The target is the Holliday junction resolvase from Companilactobacillus, possibly a single domain of it.

Target sequence: MFLKMTIEGEPVAAQRPRITRRGTYTPPKYAEYKKNIEEQYRKEFNNEQLFERGEPLKVELHFYRSIQKSISNKEHERRASHEVKPAIKSDLDNYIKSVFDGLKCAWFDDGQIVEINATKDYDEQPRVEVTIEKINS

Starting nanobody, numbered sequentially rather than by an antibody scheme: QVQLQESGGGLVQAGGSLRLSCAGSGRDFDADYMAWFRQAPGKEREFVSSINLGSGAEVYRDSVKGRFTIARDNAANAVYLQMNSLKPEDTAVYYCAAGKAFGPYTYWGQGTQVTVSS

This is the structural model for those sequences.
């Protein structure tokens, strides 16, 4: 199987659990993001198991972060056309981890993922474009 | 009453292209996803591709990935299947289907013949 989906909204980077006197917890924004990704996947693909145990998978992730509002119209256009890249926080690897944590229901084991292609850009419509495919071996 | 009508089938040489169309009609057309299935003579009907009408999420069987593209036009209550790099193995009757999330495919078209010659 090969699928495409779009996660609408501002990408949220993975955050480390916080240690407090009462224990360890995951920050609420990240916890909600992961939960929403899982719920979206299950709804959009009818809660079906599209990928089997042991199948090698390729994942493509294209992250689009929002464009800052407090910049000139000229700079806004350069970012909207992908001429300027977001060489800023958040780190791309933390973006990838957040989406993978939300998509764990799509596969049996993270070890099935043998290839990742990922990008980070500005865009007027913040989102993550996702492709998951079985690689024929 | 909901009706699905396929079009765009025909005879094509291997390596060629076809574009199938499926138009949904009826005032009560209420579907969450639409799909293409195909059935060759003597074989079971098989899933080809689907699209979620709300989100645009797409699914493809392995044998058609990179060659077939599903698209939606919600204003026209239609979906399309662009079929490129066609092979004789793609020869089948192609059916359009529609359904609600978490439900079966409730509505089916009558099918359109696709024949790919070598």
């Amino acid at each position: 199987m090969f699928l495409k989906m779009t996660i609408e909204g501002e990408p949220v980077a993975a955050q480390r659990p916080r240690i407090t006197r009462r224990g360890t917890y995951t920050p609420p924004k990240y916890a909600e993001y992961k939960k929403n990704i899982e719920e979206q996947y299950r709804k959009e693909f009818n809660n079906e198991q599209l990928f089997e145990r042991g199948e090698p998978l390729k994942v493509e992730l294209h992250f689009y972060r929002s464009i800052q509002k407090s910049i000139s119209n000229k700079e806004h256009e350069r970012r909207a056309s992908h001429e300027v890249k977001p060489a800023i926080k958040s780190d791309l690897d933390n973006y990838i981890k957040s989406v993978f944590d939300g998509l764990k229901c799509a596969w049996f084991d993270d070890g099935q993922i043998v290839e990742i292609n990922a990008t980070k850009d500005y865009d007027e419509q913040p989102r993550v474009e996702v492709t998951i495919e079985k690689i024929n071996s | 009453q909901v009706q699905l009508q396929e079009s765009g089938g025909g005879l094509v040489q291997a390596g060629g292209s076809l574009r199938l169309s499926c138009a949904g009609s009826g005032r009560d057309f209420d579907a969450d996803y639409m799909a293409w299935f195909r059935q060759a003579p003597g074989k079971e009907r098989e899933f080809v591709s689907s699209i979620n009408l709300g989100s645009g999420a797409e699914v493809y069987r392995d044998s058609v990935k990179g060659r077939f593209t599903i698209a939606r036009d919600n204003a026209a209550n239609a979906v399309y299947l662009q079929m490129n790099s066609l092979k004789p193995e793609d020869t089948a009757v192609y059916y359009c289907a529609a359904g609600k999330a978490f439900g079966p495919y409730t509505y089916w078209g009558q099918g359109t013949q696709v024949t790919v010659s070598s």

Every effect described here comes from a computed structure and its predicted interface, and none has been checked by experiment.

Q: What do Y33D in CDR1 and A57Y in CDR2 do to the starting nanobody?

A: The design scores far below the start, which remains the working design. Originally, Tyr33 hydrogen-bonds to target Asn46, while Ala57 nestles against target Met5, Glu44 and Phe45. The variant has no reliable placement, so its contacts are unknown, but tyrosine may crowd the space alanine fills.

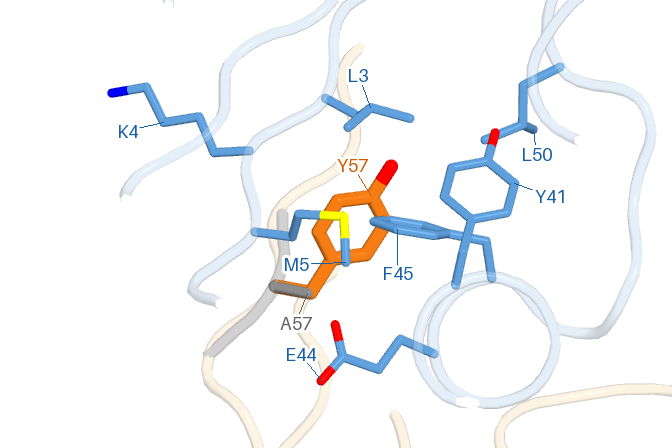
A57Y overlaid on the earlier pose near target Met5, Glu44 and Phe45, with the old side chain gray, the new orange and the target blue. Only one of the repeated predictions is pictured each time, with dashes for its possible hydrogen bonds; the description keeps to bonds found in a majority of the models.

Q: How does Y33W fare with N52S in CDR2?

A: It scores far below the working design, and the binder's position becomes uncertain. Tryptophan lacks the hydroxyl of Tyr33 and brings more bulk toward target Asn46. Asn52 only grazes target Glu44 to begin with, yet neither edit can be blamed alone.

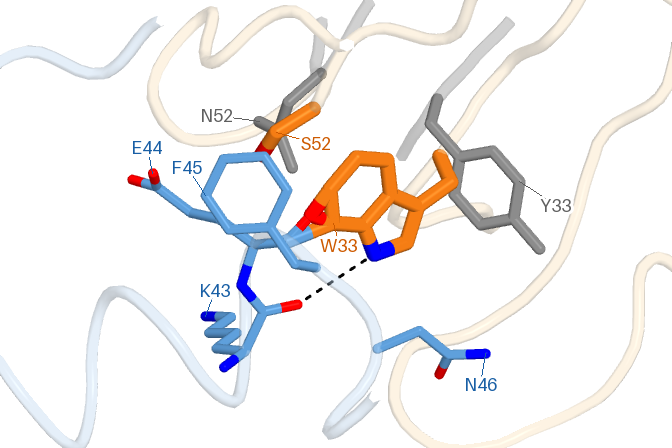
Y33W and N52S beside target Lys43, Glu44, Phe45 and Asn46.

Q: What about Y33S, E58D in CDR2 and F102L in CDR3?

A: This design also lands far below, without a dependable pose. Glu58 lies against target Lys4, backbone bonded to backbone, and Phe102 covers target Arg42, Lys43, Asn46 and Asn47. All the replacements are smaller, which could leave too little surface in contact.

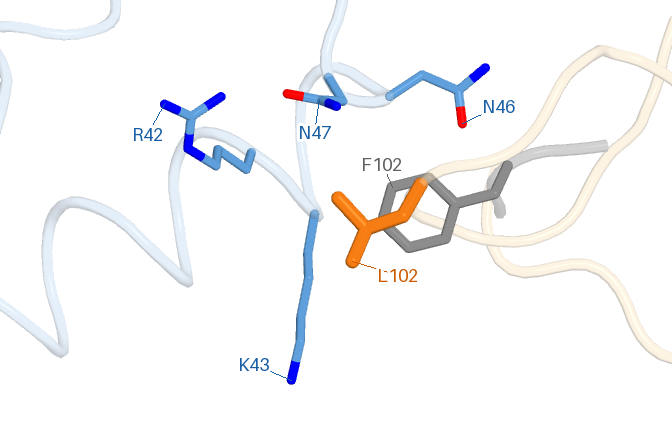
F102L near target Arg42, Lys43, Asn46 and Asn47.

Q: And F102L paired with A57I?

A: The pair scores far below the working design. No clear arrangement emerges. Isoleucine may be too large for the space by target Met5 and Phe45, or leucine may cover less than the Phe102 ring does.

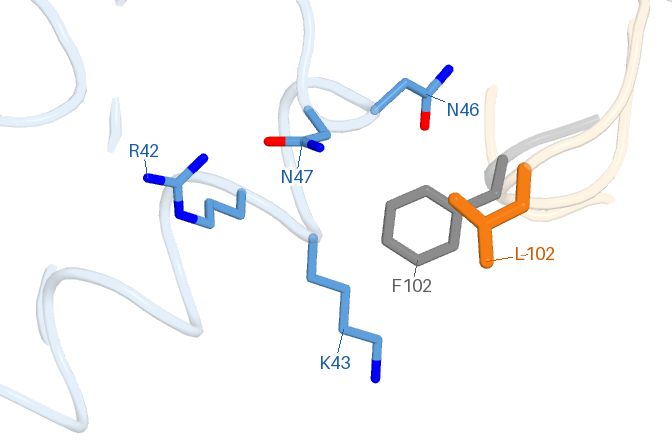
F102L overlaid on the earlier pose, with target Arg42, Lys43, Asn46 and Asn47.

Q: What happens with N52K and S55R, both in CDR2?

A: The score falls far below the working design's. Ser55 hydrogen-bonds to target Glu44, so positive charges nearby look attractive, but the variant finds no settled pose. Long, flexible side chains may suit this spot less than a short hydroxyl does.

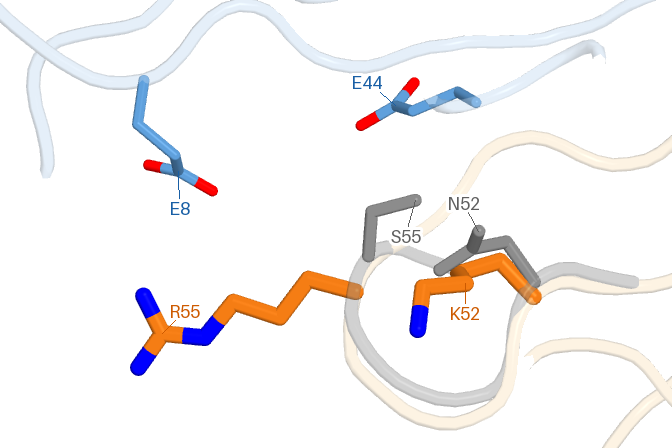
S55R and N52K overlaid on the earlier pose, with target Glu8 and Glu44.

Q: How do Y33W, A57V and E58D work together?

A: They score far below the working design, with no trustworthy placement. Bulk grows near target Asn46 and Met5, while the side chain lying along target Lys4 shortens. The contacts cannot show which change matters.

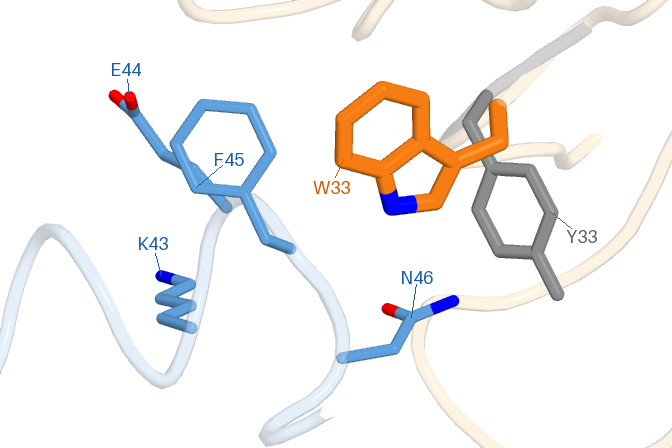
Y33W overlaid on the earlier pose, with target Lys43, Glu44, Phe45 and Asn46.

Q: What comes of N52G, A57V and the CDR3 edit A101S?

A: Far below is the result again, and the pose is unresolved. Asn52 and Ala101 merely brush target Glu44 and Asn46, respectively. Glycine may loosen CDR2, and valine adds a greasy branch near the charged Glu44.

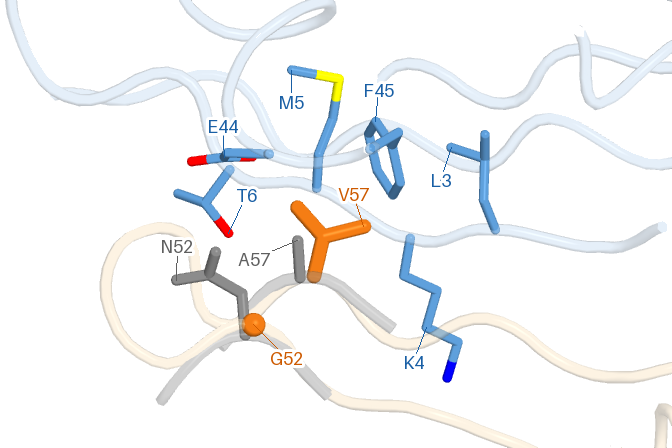
A57V and N52G overlaid on the earlier pose, with target Met5, Glu44 and Phe45.

Q: What do A57T, F102Y and the CDR3 edit P104D achieve?

A: This design scores far above the start and becomes the working design. Thr57 keeps alanine's contacts and adds a hydrogen bond to target Glu44, plausibly suiting a spot that is part greasy, part charged. Tyr102 leaves phenylalanine's patch for target Phe45, Glu48 and Leu50. Position 104 makes no lasting contact before or after, and some packing by Tyr33 and Ser55 disappears. The gain belongs to the edits as a set.

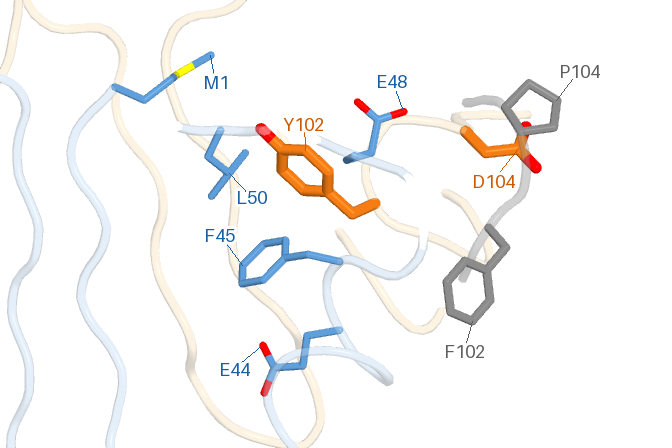
F102Y and P104D near target Phe45, Glu48 and Leu50, with the old binder overlaid on the new pose.

Q: What follows from Y33H, S55N and Y102L?

A: They score far below the working design, leaving no reliable pose. In the working design, Tyr33 hydrogen-bonds to the backbone of target Glu44, and Ser55 also bonds to that residue. The edits alter both donors and remove the ring beside target Phe45.

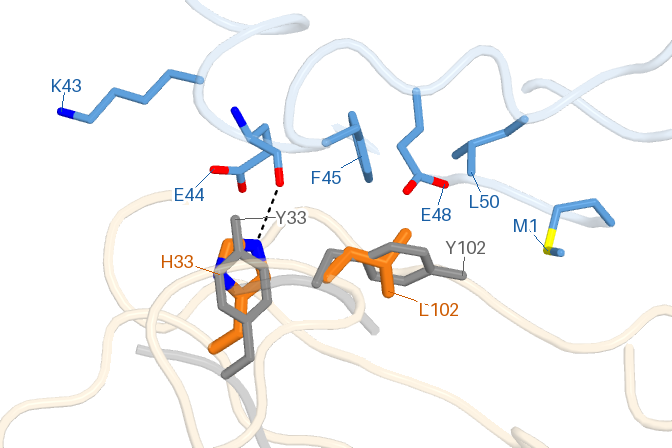
Y102L and Y33H near target Glu44, Phe45, Glu48 and Leu50.

Q: And S55N with Y102L, leaving Tyr33 in place?

A: The design still scores far below, so these edits suffice without Y33H. With the placement uncertain, the cause could be asparagine fitting poorly at target Glu44, leucine replacing the ring against target Phe45 and Leu50, or both.

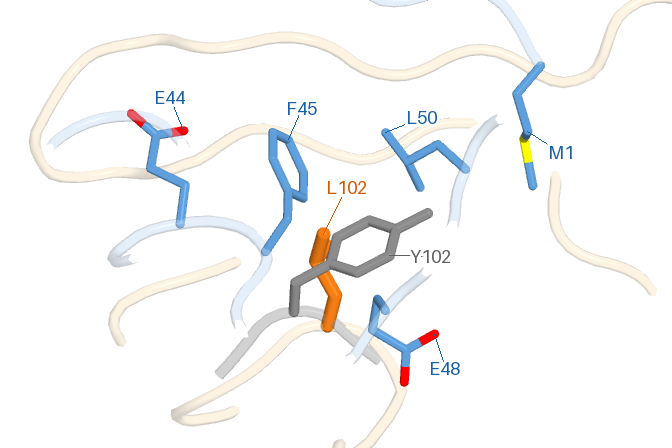
Y102L overlaid on the earlier pose, with target Phe45, Glu48 and Leu50.

Q: How do Y33T and S55T compare?

A: This pair scores above the working design and takes its place. Thr55 preserves serine's hydrogen bond to target Glu44 and also rests against it, perhaps through its added methyl group. Thr33 has no consistent contact, so tyrosine's bond is dispensable here. Asn52 moves against Glu44, and Tyr102 gains a backbone bond to Glu44 and contact with target Met1. In exchange, Tyr102 leaves target Glu48, Thr57 stops packing against Glu44, and framework Lys65 loses a bond to target Lys134.

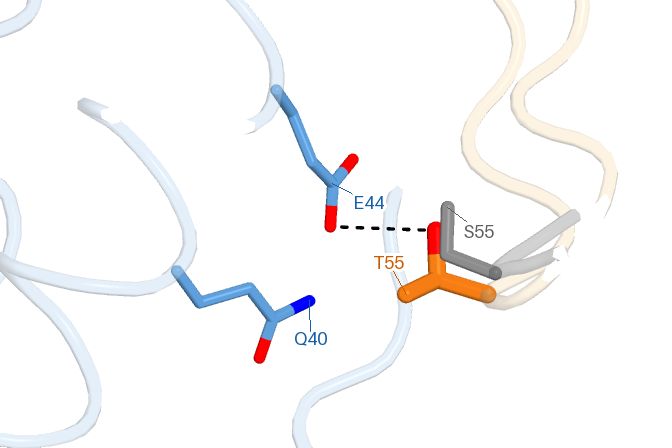
S55T beside target Gln40 and Glu44.

Q: What is the effect of T55S and T57A?

A: These reversions score below the working design. Ser55 still bonds to target Glu44 but no longer packs against it. Ala57 retains target Met5 while losing Phe45 and the Glu44 bond, and Tyr102 slips off target Met1. The threonines appear useful as a pair.

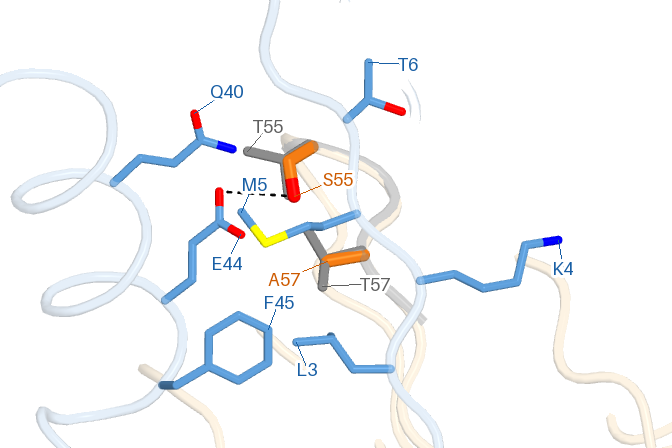
T57A and T55S near target Met5, Glu44 and Phe45.

Q: Where do T55N, V59I in CDR2 and D104N lead?

A: To a score far below the working design, with no firm pose. Asparagine removes the Thr55 hydroxyl near target Glu44, and isoleucine may overfill the place of Val59 against target Phe45. Asp104 only skims target Asn46, so its role is unclear.

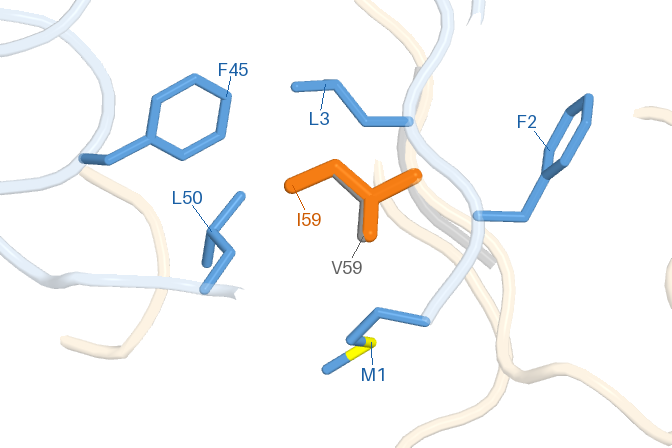
V59I near target Leu3, Phe45 and Leu50.

Q: What does T57V do alongside E58F?

A: The design scores far below the working design. Val57 touches target Met5, Glu44 and Phe45 but, lacking a hydroxyl, loses the Glu44 hydrogen bond. Phe58 keeps the backbone bond to target Lys4 and reaches target Phe2, yet removes a negative charge beside that lysine. Thr55 and Ala101 also lose packing. New contacts, including a salt bridge from framework Asp62 to target Lys134, do not compensate, suggesting that polar matching matters more than added contact.

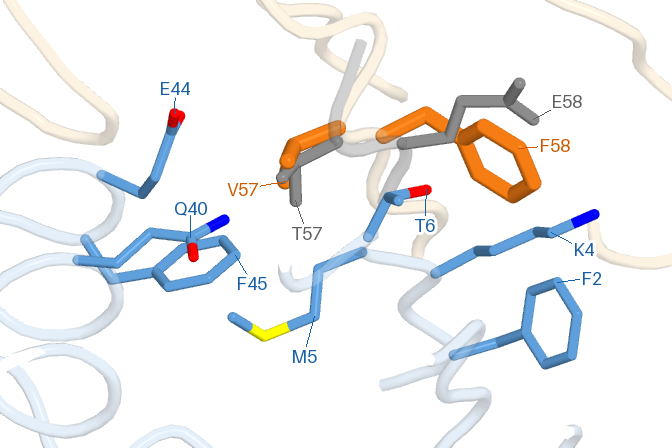
T57V and E58F near target Phe2, Lys4, Met5, Glu44 and Phe45.

Q: How about N52S, T57R and V59G?

A: They come in far below the working design, and no placement is dependable. Serine shortens the side chain touching target Glu44, arginine may crowd the site of Thr57, and glycine strips away the Val59 side chain that meets target Phe45.

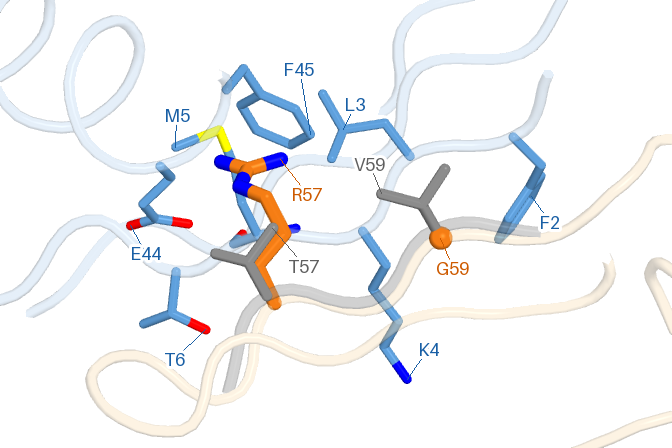
T57R and V59G overlaid on the earlier pose, with target Met5, Glu44 and Phe45.

Q: What results from T55N and Y102T?

A: The score is far below the working design's, with the pose unresolved. Threonine probably cannot span target Met1, Phe45 and Leu50 as Tyr102 does. Asn55 again accompanies a steep drop, though it is never tried alone.

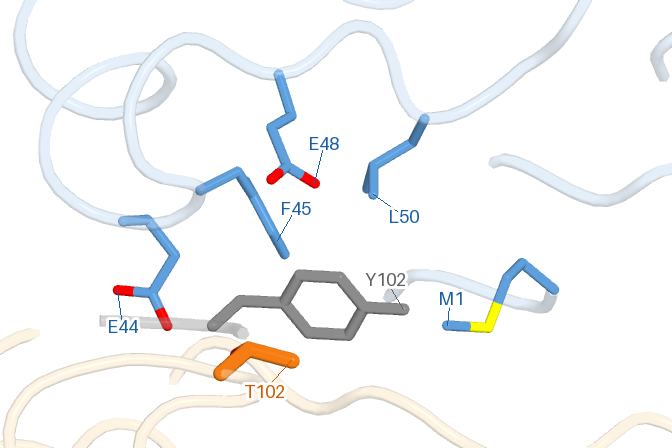
Y102T near target Met1, Phe45 and Leu50.

Q: What do N52W and T57R do?

A: They score far below the working design and yield no clear pose. Both put large side chains where compact Asn52 and Thr57 meet target Glu44, so crowding is a plausible cause.

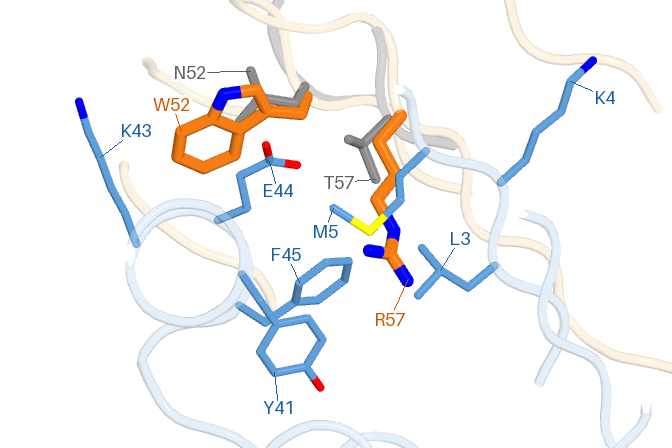
T57R and N52W overlaid on the earlier pose, with target Met5, Glu44 and Phe45.

The best design overall carries Y33T, S55T, A57T, F102Y and P104D, and scores far above the start with a confidently predicted interface.

Its sequence: QVQLQESGGGLVQAGGSLRLSCAGSGRDFDADTMAWFRQAPGKEREFVSSINLGTGTEVYRDSVKGRFTIARDNAANAVYLQMNSLKPEDTAVYYCAAGKAYGDYTYWGQGTQVTVSS

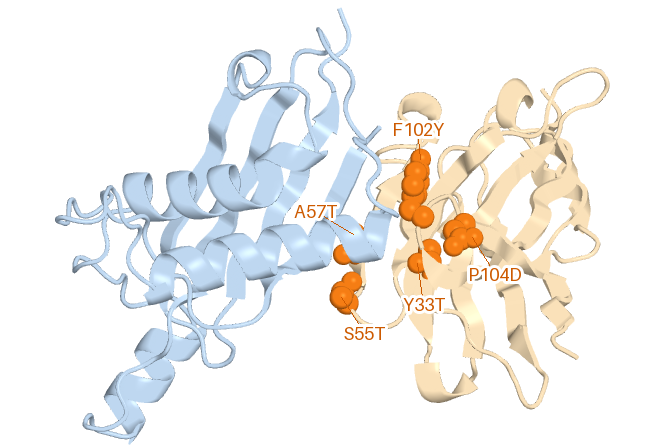
The whole final complex, with the target pale blue, the binder pale orange and the side chains changed from the start as orange spheres.

Q: What does this target want from a binder?

A: The predictions favor compact hydroxyl side chains, threonines at binder positions 55 and 57, hydrogen-bonded to target Glu44, with Asn52 alongside. They favor hydrophobic cover of target Phe45 by Thr57, Val59 and a tyrosine ring at 102, which also reaches target Met1 and Leu50.

Along the target's first strand, binder Glu58 and Tyr60 pair through their backbones with Lys4 and Phe2. The binder's framework contributes too: Phe47 and Asp62 meet target Met1, and Lys65 forms a salt bridge with target Glu133. Position 33 needs no direct contact.

Designs score lower with bulky or purely hydrophobic residues at 57, long basic side chains in CDR2, asparagine at 55, replacements for Glu58, or no ring at 102. These edits always come in combination, so each warning is an inference.